Mutating an antibody Fv against a DUF3509 domain-containing protein

The target is a DUF3509 domain-containing protein from Gammaproteobacteria: MENGHRQLVEKLFAPLRATFSRPRPDGSVVLSLIDEADTTAYSRVLQKLQINDSNAFNQSLEDIRLELAVRAGNIPAEMRKVLKEQDSIISYHHA

The starting Fv, numbered sequentially along its heavy (H:) and light (L:) chains: VH: QVQLVQSGAEVKKPGASVKVSCKGSGYTFTSYSIHWVRQAPGQRLEWIGEIYPGKGTTYYNQKFKGRVTLTVDISASTAYMELSSLRSEDTAVYYCAREYKDDDFLDALDVWGQGTLVTVSS VL: DVVMTQSPLSLPVTPGEPASISCRSSQSLVVVKNISQLNWYLQKPGQSPQLLIYGASNRASGVPDRFSGSGSGTDFTLKISRVEAEDVGVYYCMQTKQQPLTFGQGTKVEIK

Predicted structure:
């Protein structure tokens, strides 16, 4: 399961590599996208449902893709503002 | 005051099994996971697996796949590690350790048992 | 598996002098909020490992302030500002980010 998730993520976000942390007591994990310099370019906590359900997992990947596009400046300014607020919220939700 | 006390040394023949106990005291047993780590003579520390006593969830190093079983007896505040199909290279000191898990991911194996020597010889 | 590599493997020291131990991981240990899941342990002769540093730089309770950890990502350092006789033993770094949890080879610190 986790290997299939890693392969899908690495296909979608090439050339970044993906790692999943060991699970927390509630079953959540941290997904990290790692660049060629072995630096973490992006990380996000995924809940147990997001890992175990294909639709929730794919939605999480779509959310990550949109967030990365905003950081690269590839969307309209109004949408960038909304997505930056989501990114701040997501950053503070991770424990 | 917080302690993990392990069962005594064991001598086993190849192909046998061993079950090591680890009794926790001075803390709420179900609030911390228990890890098992071994150290063969002159070798680095090697992680065997982890058990969450509350739910009984286990995670194993795949190197030991099919040979290790982690269990707990919550009423006795005791964790167990059973290693089967023993080989001479399984000769090691086996440690239990509890893990403090932090909301900010500052996790650590903060309390260790005294170790249990398991010797596998013919 | 994440490979943990320590240097040096043997470190003879004179009491009162500083010591420095390097640990490198084959992958970034960063999880969230720039936290690196890297811990340091000391195994004194005949004893179980004891926690010194967690999260790369936080001293565990009861650990003297002559011990300090630094680094992030893949490169980490443990420093002892003034080595004492009681500091002899083998020092290990360990990562807790990915299963299996993995340790470095160890650095044997001894008085010369």
């Amino acid at each position: 399961m986790e290997n299939g998730h890693r392969q899908l993520v690495e296909k979608l976000f090439a050339p970044l590599r993906a790692t999943f942390s060991r699970p927390r007591p509630d079953g959540s994990v941290v997904l990290s996208l790692i660049d060629e310099a072995d630096t973490t370019a992006y990380s996000r906590v995924l809940q147990k449902l997001q890992i175990n359900d294909s639709n929730a997992f794919n939605q999480s990947l779509e959310d990550i893709r949109l967030e990365l596009a905003v950081r690269a400046g590839n969307i309209p300014a109004e949408m960038r503002k909304v997505l930056k607020e989501q990114d701040s919220i997501i950053s503070y939700h991770h424990a | 005051q917080v302690q993990l006390v392990q069962s005594g040394a064991e001598v086993k023949k190849p192909g046998a099994s061993v079950k090591v106990s680890c009794k926790g005291s001075g803390y709420t047993f179900t609030s911390y996971s228990i890890h098992w780590v071994r150290q063969a003579p002159g070798q680095r520390l090697e992680w065997i697996g982890e058990i969450y006593p509350g739910k009984g969830t286990t995670y194993y190093n795949q190197k030991f796949k099919g040979r290790v079983t982690l269990t707990v007896d919550i009423s006795a505040s005791t964790a167990y590690m059973e290693l089967s199909s023993l080989r001479s290279e399984d000769t090691a000191v086996y440690y239990c350790a509890r893990e403090y898990k932090d909301d900010d991911f500052l996790d650590a194996l903060d309390v260790w048992g005294q170790g249990t020597l398991v010797t596998v010889s013919s | 598996d994440v490979v943990m590599t320590q240097s040096p493997l043997s470190l003879p020291v004179t009491p009162g002098e500083p010591a420095s131990i390097s640990c490198r991981s084959s992958q970034s240990l960063v999880v969230v909020k720039n936290i690196s899941q890297l811990n340091w342990y000391l195994q004194k002769p005949g004893q179980s490992p004891q926690l010194l540093i967690y999260g790369a730089s936080n001293r565990a309770s009861g650990v003297p302030d002559r011990f300090s950890g630094s680094g992030s990502g893949t490169d980490f350092t443990l420093k002892i500002s003034r080595v004492e006789a009681e500091d002899v033993g083998v020092y290990y770094c360990m990562q807790t980010k990915q299963q299996p949890l993995t340790f470095g080879q160890g650095t044997k610190v001894e008085i010369k």

All structures and binding changes described here are computed predictions, and none is a laboratory measurement.

1. Mutating H:Tyr52 to Trp and H:Lys55 to Phe in CDR-H2 gives a predicted loss against the starting design, our first baseline. The tyrosine hydrogen-bonds to the backbone of target Pro23 and rests against Pro25, which the lysine only grazes. The mutant cannot be placed reliably on the target, so it is only an inference that the bulkier rings fit this loop poorly.

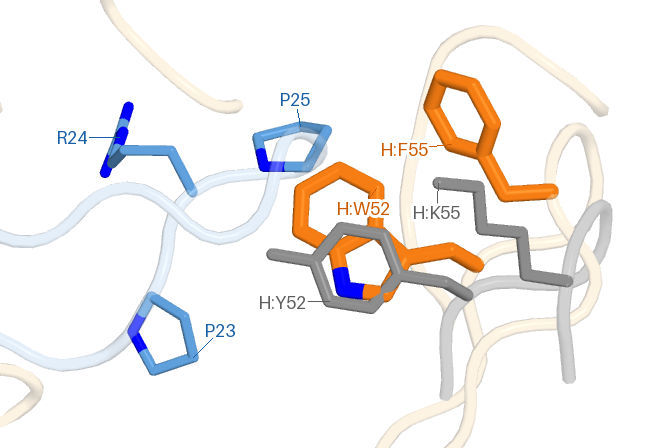
H:Tyr52 to Trp and H:Lys55 to Phe near target Pro23, Arg24 and Pro25, with old side chains gray, new ones orange and target residues blue. Dashes in these pictures mark polar contacts in a single prediction; the text counts only contacts that most of the models share.

2. With H:Tyr59 to His in CDR-H2 and L:Val32 to Asn in CDR-L1, predicted binding is weaker. In the baseline, the tyrosine lies against target Pro23 and the valine against target Val30. More polar replacements may suit these nonpolar partners less well, but the mutant's position is too uncertain to tell.

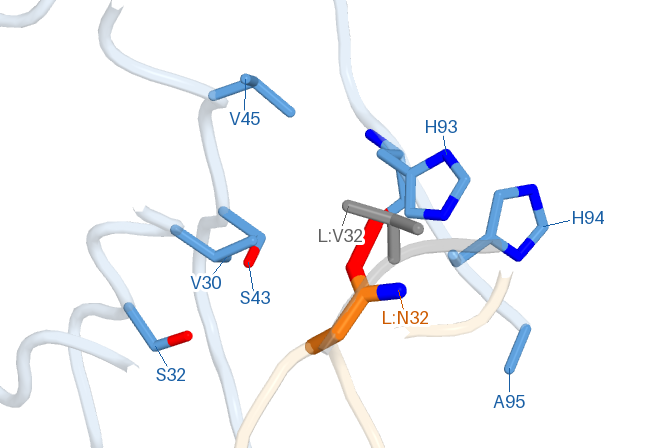
L:Val32 to Asn, with target Val30, Ser32, Ser43 and Val45.

3. Changing H:Asp104 to Leu and H:Phe105 to Leu in CDR-H3 is predicted to be deleterious. The aspartate has no consistent partner, whereas the phenylalanine covers target Arg24 and Val30. Leucine offers the arginine neither an aromatic face nor a negative charge, a possible cause, though there is no dependable model of this complex.

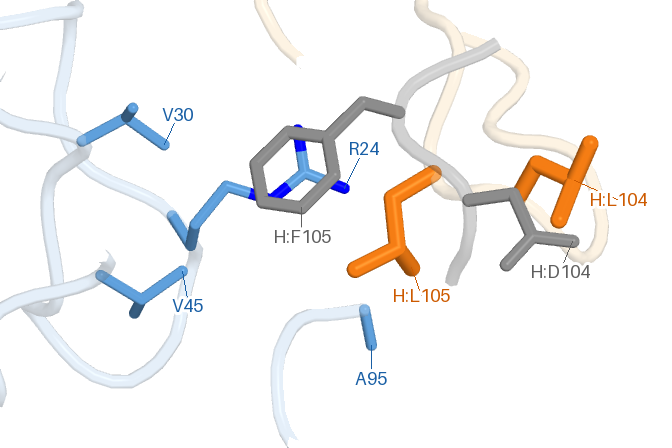
H:Asp104 to Leu and H:Phe105 to Leu, overlaid on the baseline pose, with target Arg24 and Val30.

4. L:Lys97 to Leu and L:Gln99 to Asn, both in CDR-L3, bring a large predicted gain. L:Leu97 keeps the main-chain hydrogen bond with target Arg22 and adds packing against Thr19, on a strand, while the shorter L:Asn99 still touches Arg22. CDR-L1 also engages the target loop from Asp38 to Thr40. Removing a positive charge near an arginine may help, but the effects of the mutations cannot be separated. Both enter the baseline.

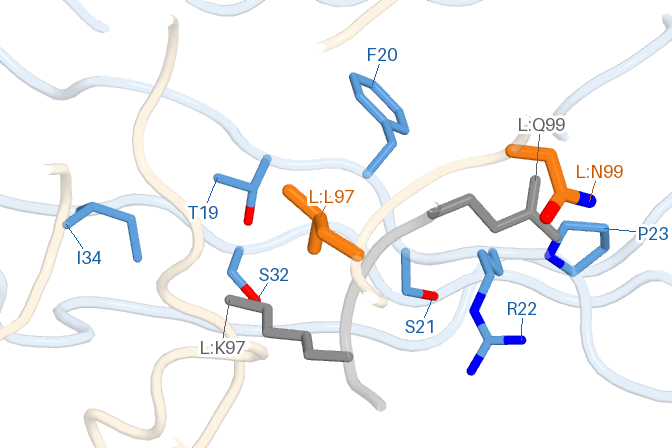
L:Lys97 to Leu and L:Gln99 to Asn beside target Thr19 through Pro23.

5. The mutant combining L:Lys33 to His with the reversion of L:Leu97 to Lys is expected to be a much weaker binder. L:His33 makes a backbone hydrogen bond to target Thr40, which the lysine only brushed, but L:Asn34 and L:Ser72 lose hydrogen bonds to target Thr40 and Asp38, respectively. L:Lys97 keeps the leucine's contacts, so touching Thr19 is evidently not enough. The result fits a preference for leucine here without isolating it, and the baseline stays.

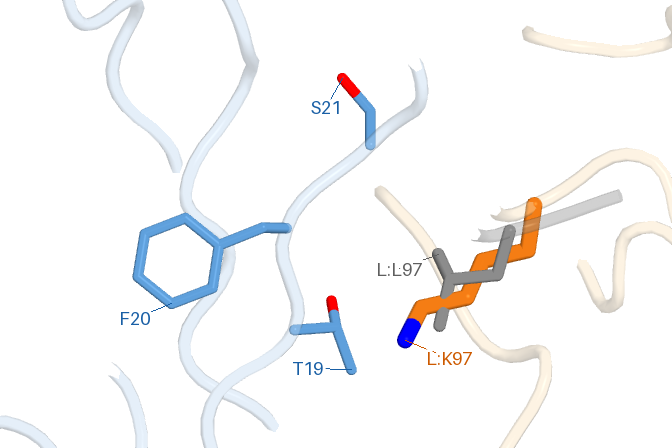
L:Leu97 to Lys, with target Thr19, Phe20 and Ser21.

6. H:Lys101 to His, in CDR-H3, is predicted to be neutral. The lysine holds a positive charge close to target Arg22, while histidine only skims Arg22 and Arg24. L:Leu97 gains contact with target Ser21, but hydrogen bonds from H:Thr57 to target Pro25 and from L:Ser72 to target Asp38 disappear. These losses may cancel any relief of repulsion, and the lysine is retained.

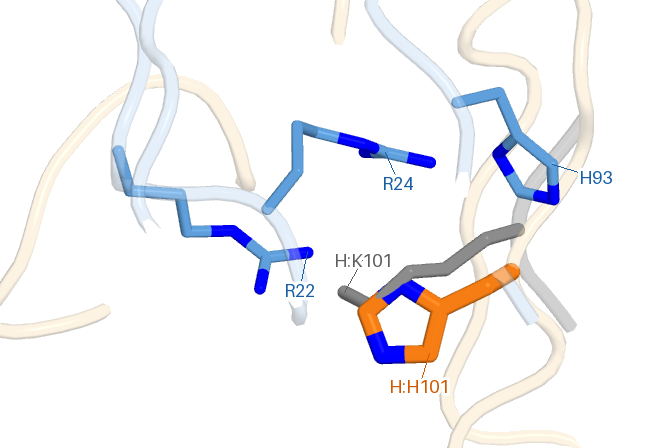
H:Lys101 to His, with target Arg22, Arg24 and His93.

7. H:Phe105 to Tyr leaves predicted binding about the same. Either ring sits against target Val30, so the added hydroxyl seems to matter little. Elsewhere, L:Leu97 picks up target Ser21 and L:Asn34 gives up a hydrogen bond to target Thr40. The baseline is unchanged.

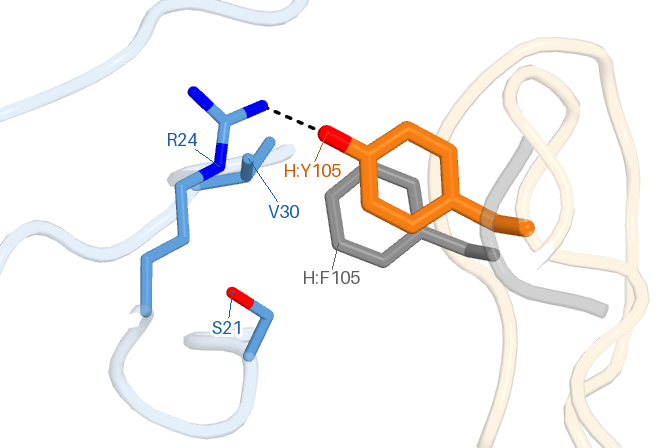
H:Phe105 to Tyr, with target Ser21, Arg24 and Val30.

8. With L:Val31 to Asp and L:Gln98 to Arg, the Fv is far less likely to bind, by the model. In the baseline, the valine's backbone hydrogen-bonds to target Thr40, and the glutamine bonds to the backbone of target Phe20. No trustworthy placement emerges for the mutant. Charged groups are costly to remove from water, which may count against them beside these uncharged residues.

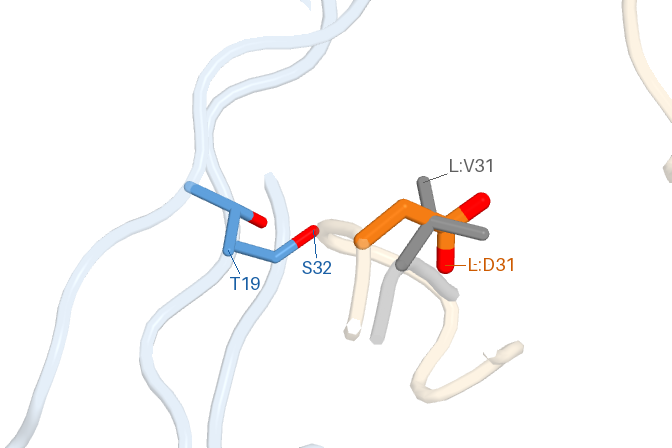
L:Val31 to Asp, overlaid on the baseline pose, with target Thr19 and Ser32.

9. L:Val31 to Leu is predicted to be beneficial. Leucine keeps the backbone hydrogen bond to target Thr40, adds another to Ser32, and nestles against target Ser21 and Val30. Target Asp38 trades its contacts with L:Val30 and L:Ser72 for a bond to L:Ser28, and L:Val30 loses its backbone bond to target Thr19. The longer nonpolar side chain probably fills space that valine cannot reach. This mutant becomes the baseline.

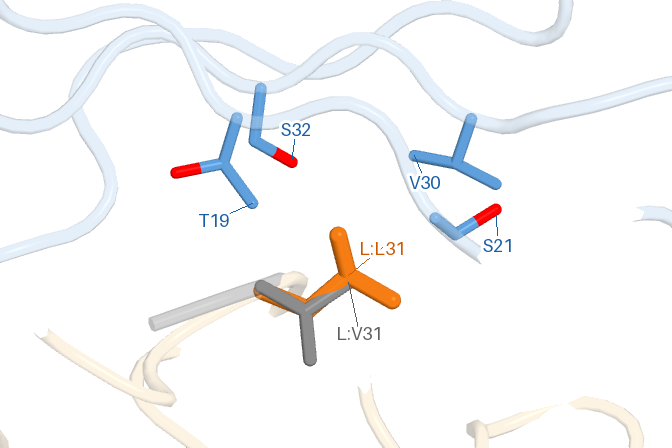
L:Val31 to Leu among target Thr19, Ser21, Val30 and Ser32.

10. Pairing H:Asp102 to Tyr with L:Leu101 to Trp produces a predicted loss. The aspartate's faint contact with target Arg24 gives way to no lasting contact, while tryptophan, like leucine, lies against target Arg22. Among other shifts, L:Thr96 loses its backbone hydrogen bond to Arg22, suggesting that the large ring disturbs how this arginine is held. Neither mutation is kept.

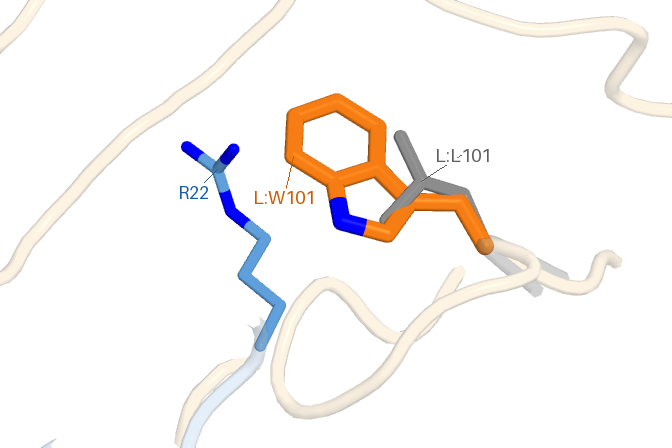
L:Leu101 to Trp beside target Arg22.

11. H:Tyr59 to Trp and H:Phe105 to Asp together make no appreciable difference to predicted binding. Tryptophan spreads across target Pro23, Arg24 and Pro25 but lacks the tyrosine's hydrogen bond to the Arg24 backbone. Aspartate replaces packing against target Arg24 and Val30 with a salt bridge to Arg24, and L:Val30 leaves target Ile34. The exchanges may roughly balance, and the baseline stands.

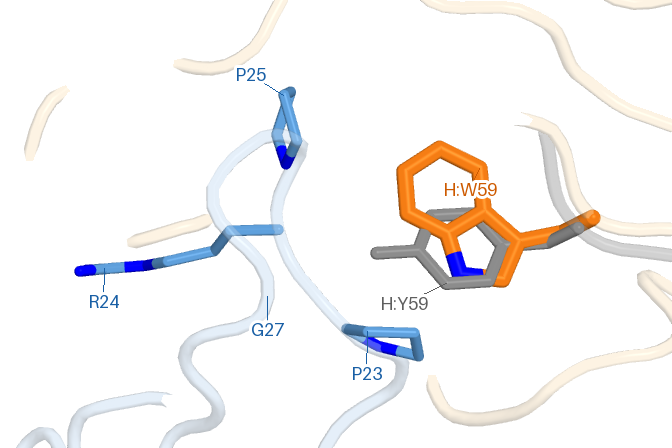
H:Tyr59 to Trp, with target Pro23, Arg24, Pro25 and Gly27.

12. After H:Asp102 to Asn and L:Leu97 to Phe, predicted binding is much weaker. Asparagine, like aspartate, hardly reaches target Arg24. Phenylalanine still meets target Thr19, but the main-chain hydrogen bond with Arg22 is gone. The ring may push the backbones apart, although losing a negative charge near Arg24 could also contribute.

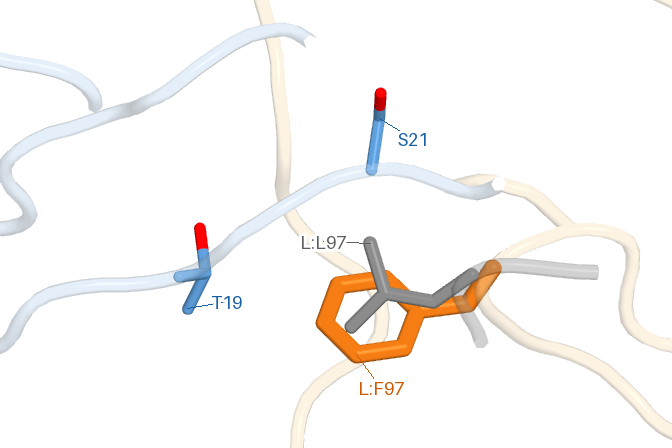
L:Leu97 to Phe, with target Thr19 and Ser21.

13. The mutant carrying H:Phe105 to Tyr and L:Val30 to Met is expected to be a stronger binder. Tyrosine preserves the packing against target Arg24 and Val30. Methionine keeps the valine's contact with target Ile34, extends to Asp38 and forms a backbone hydrogen bond to Thr19, while L:Ser28 releases Asp38. Because the tyrosine alone is predicted to be neutral in mutant 7, the long, flexible methionine is the likelier cause, though the baseline there is different. Both mutations are carried forward.

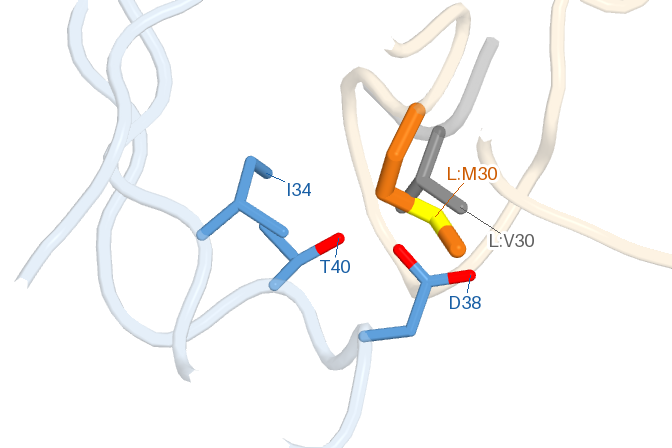
L:Val30 to Met, with target Ile34, Asp38 and Thr40.

14. H:Tyr52 to Thr with H:Tyr59 to Arg is predicted to be strongly deleterious. The baseline rings lie against target Pro25 and Pro23, and H:Tyr59 also hydrogen-bonds to the Arg24 backbone. The mutant's own contacts are uncertain. Aromatic rings pair well with proline, so removing them while adding positive charge near the target's arginines plausibly explains the result.

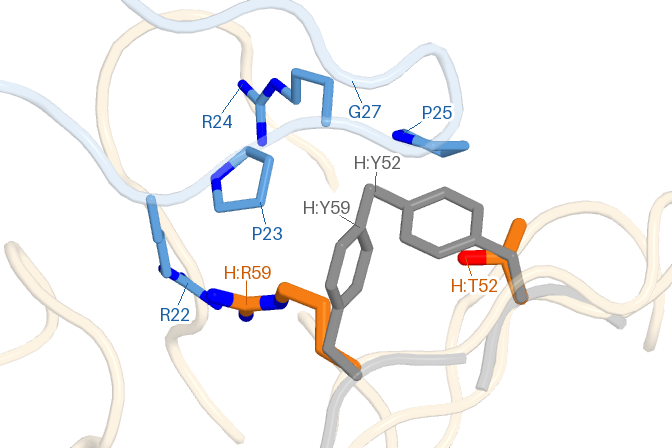
H:Tyr52 to Thr and H:Tyr59 to Arg, overlaid on the baseline pose, with target Arg22 through Pro25.

15. Mutating L:Leu97 to Ile and L:Gln98 to Tyr gives a large predicted loss. The original residues hydrogen-bond to the target backbone at Arg22 and Phe20, and the leucine also touches Thr19. Isoleucine's branch near the main chain or tyrosine's bulk could upset this close fit, but the model settles on no clear arrangement that would show how.

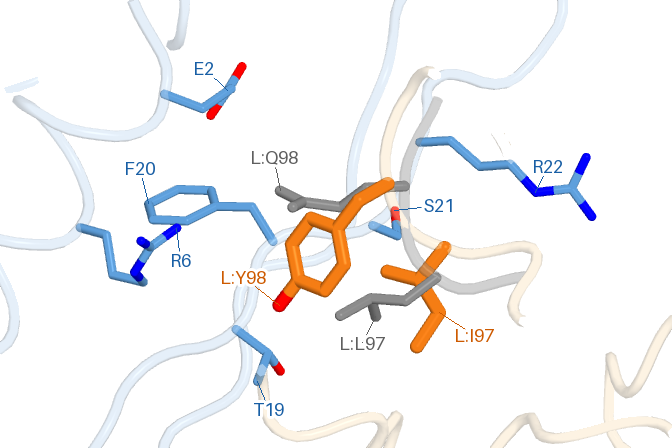
L:Leu97 to Ile and L:Gln98 to Tyr, with target Glu2, Arg6 and Thr19 through Arg22.

The best design overall is mutant 13, which is predicted to bind far more strongly than the start. It carries H:Phe105 to Tyr, L:Val30 to Met, L:Val31 to Leu, L:Lys97 to Leu and L:Gln99 to Asn.

Its sequence is: VH: QVQLVQSGAEVKKPGASVKVSCKGSGYTFTSYSIHWVRQAPGQRLEWIGEIYPGKGTTYYNQKFKGRVTLTVDISASTAYMELSSLRSEDTAVYYCAREYKDDDYLDALDVWGQGTLVTVSS VL: DVVMTQSPLSLPVTPGEPASISCRSSQSLMLVKNISQLNWYLQKPGQSPQLLIYGASNRASGVPDRFSGSGSGTDFTLKISRVEAEDVGVYYCMQTLQNPLTFGQGTKVEIK

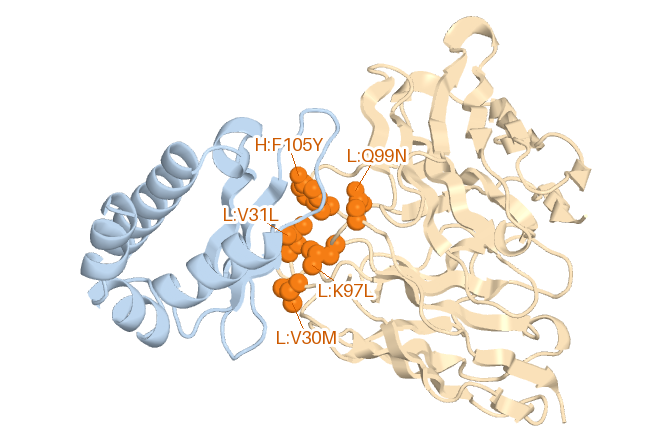
The final complex, with the target pale blue, the binder pale orange and side chains that differ from the start as orange spheres.

The predictions favor a binder that meets the target's Arg22 to Pro25 loop with acids and aromatic rings. H:Glu50, H:Glu99 and H:Asp107 form salt bridges to Arg22, and H:Asp107 also reaches Arg24, although no mutant tests these acids. H:Tyr52 and H:Tyr59 cover the prolines, while L:Asn99 and L:Leu101 lie against Arg22. Position H:105 accepts phenylalanine or tyrosine, and also aspartate when paired with H:Trp59.

Along the neighboring target strands and the Asp38 to Thr40 loop, the predictions favor medium-sized nonpolar side chains at L:Met30, L:Leu31 and L:Leu97, with the most direct evidence for L:Leu31. Each combines packing with backbone hydrogen bonding, supported by the amides of L:Asn34 and L:Gln98.

The changes to avoid all come from paired mutations, so individual blame is tentative. The predictions disfavor stripping the rings from CDR-H2, putting charge at L:31, L:97 or L:98, adding aromatic bulk at L:97, L:98 or L:101, and disturbing the backbone hydrogen bonds around target Arg22.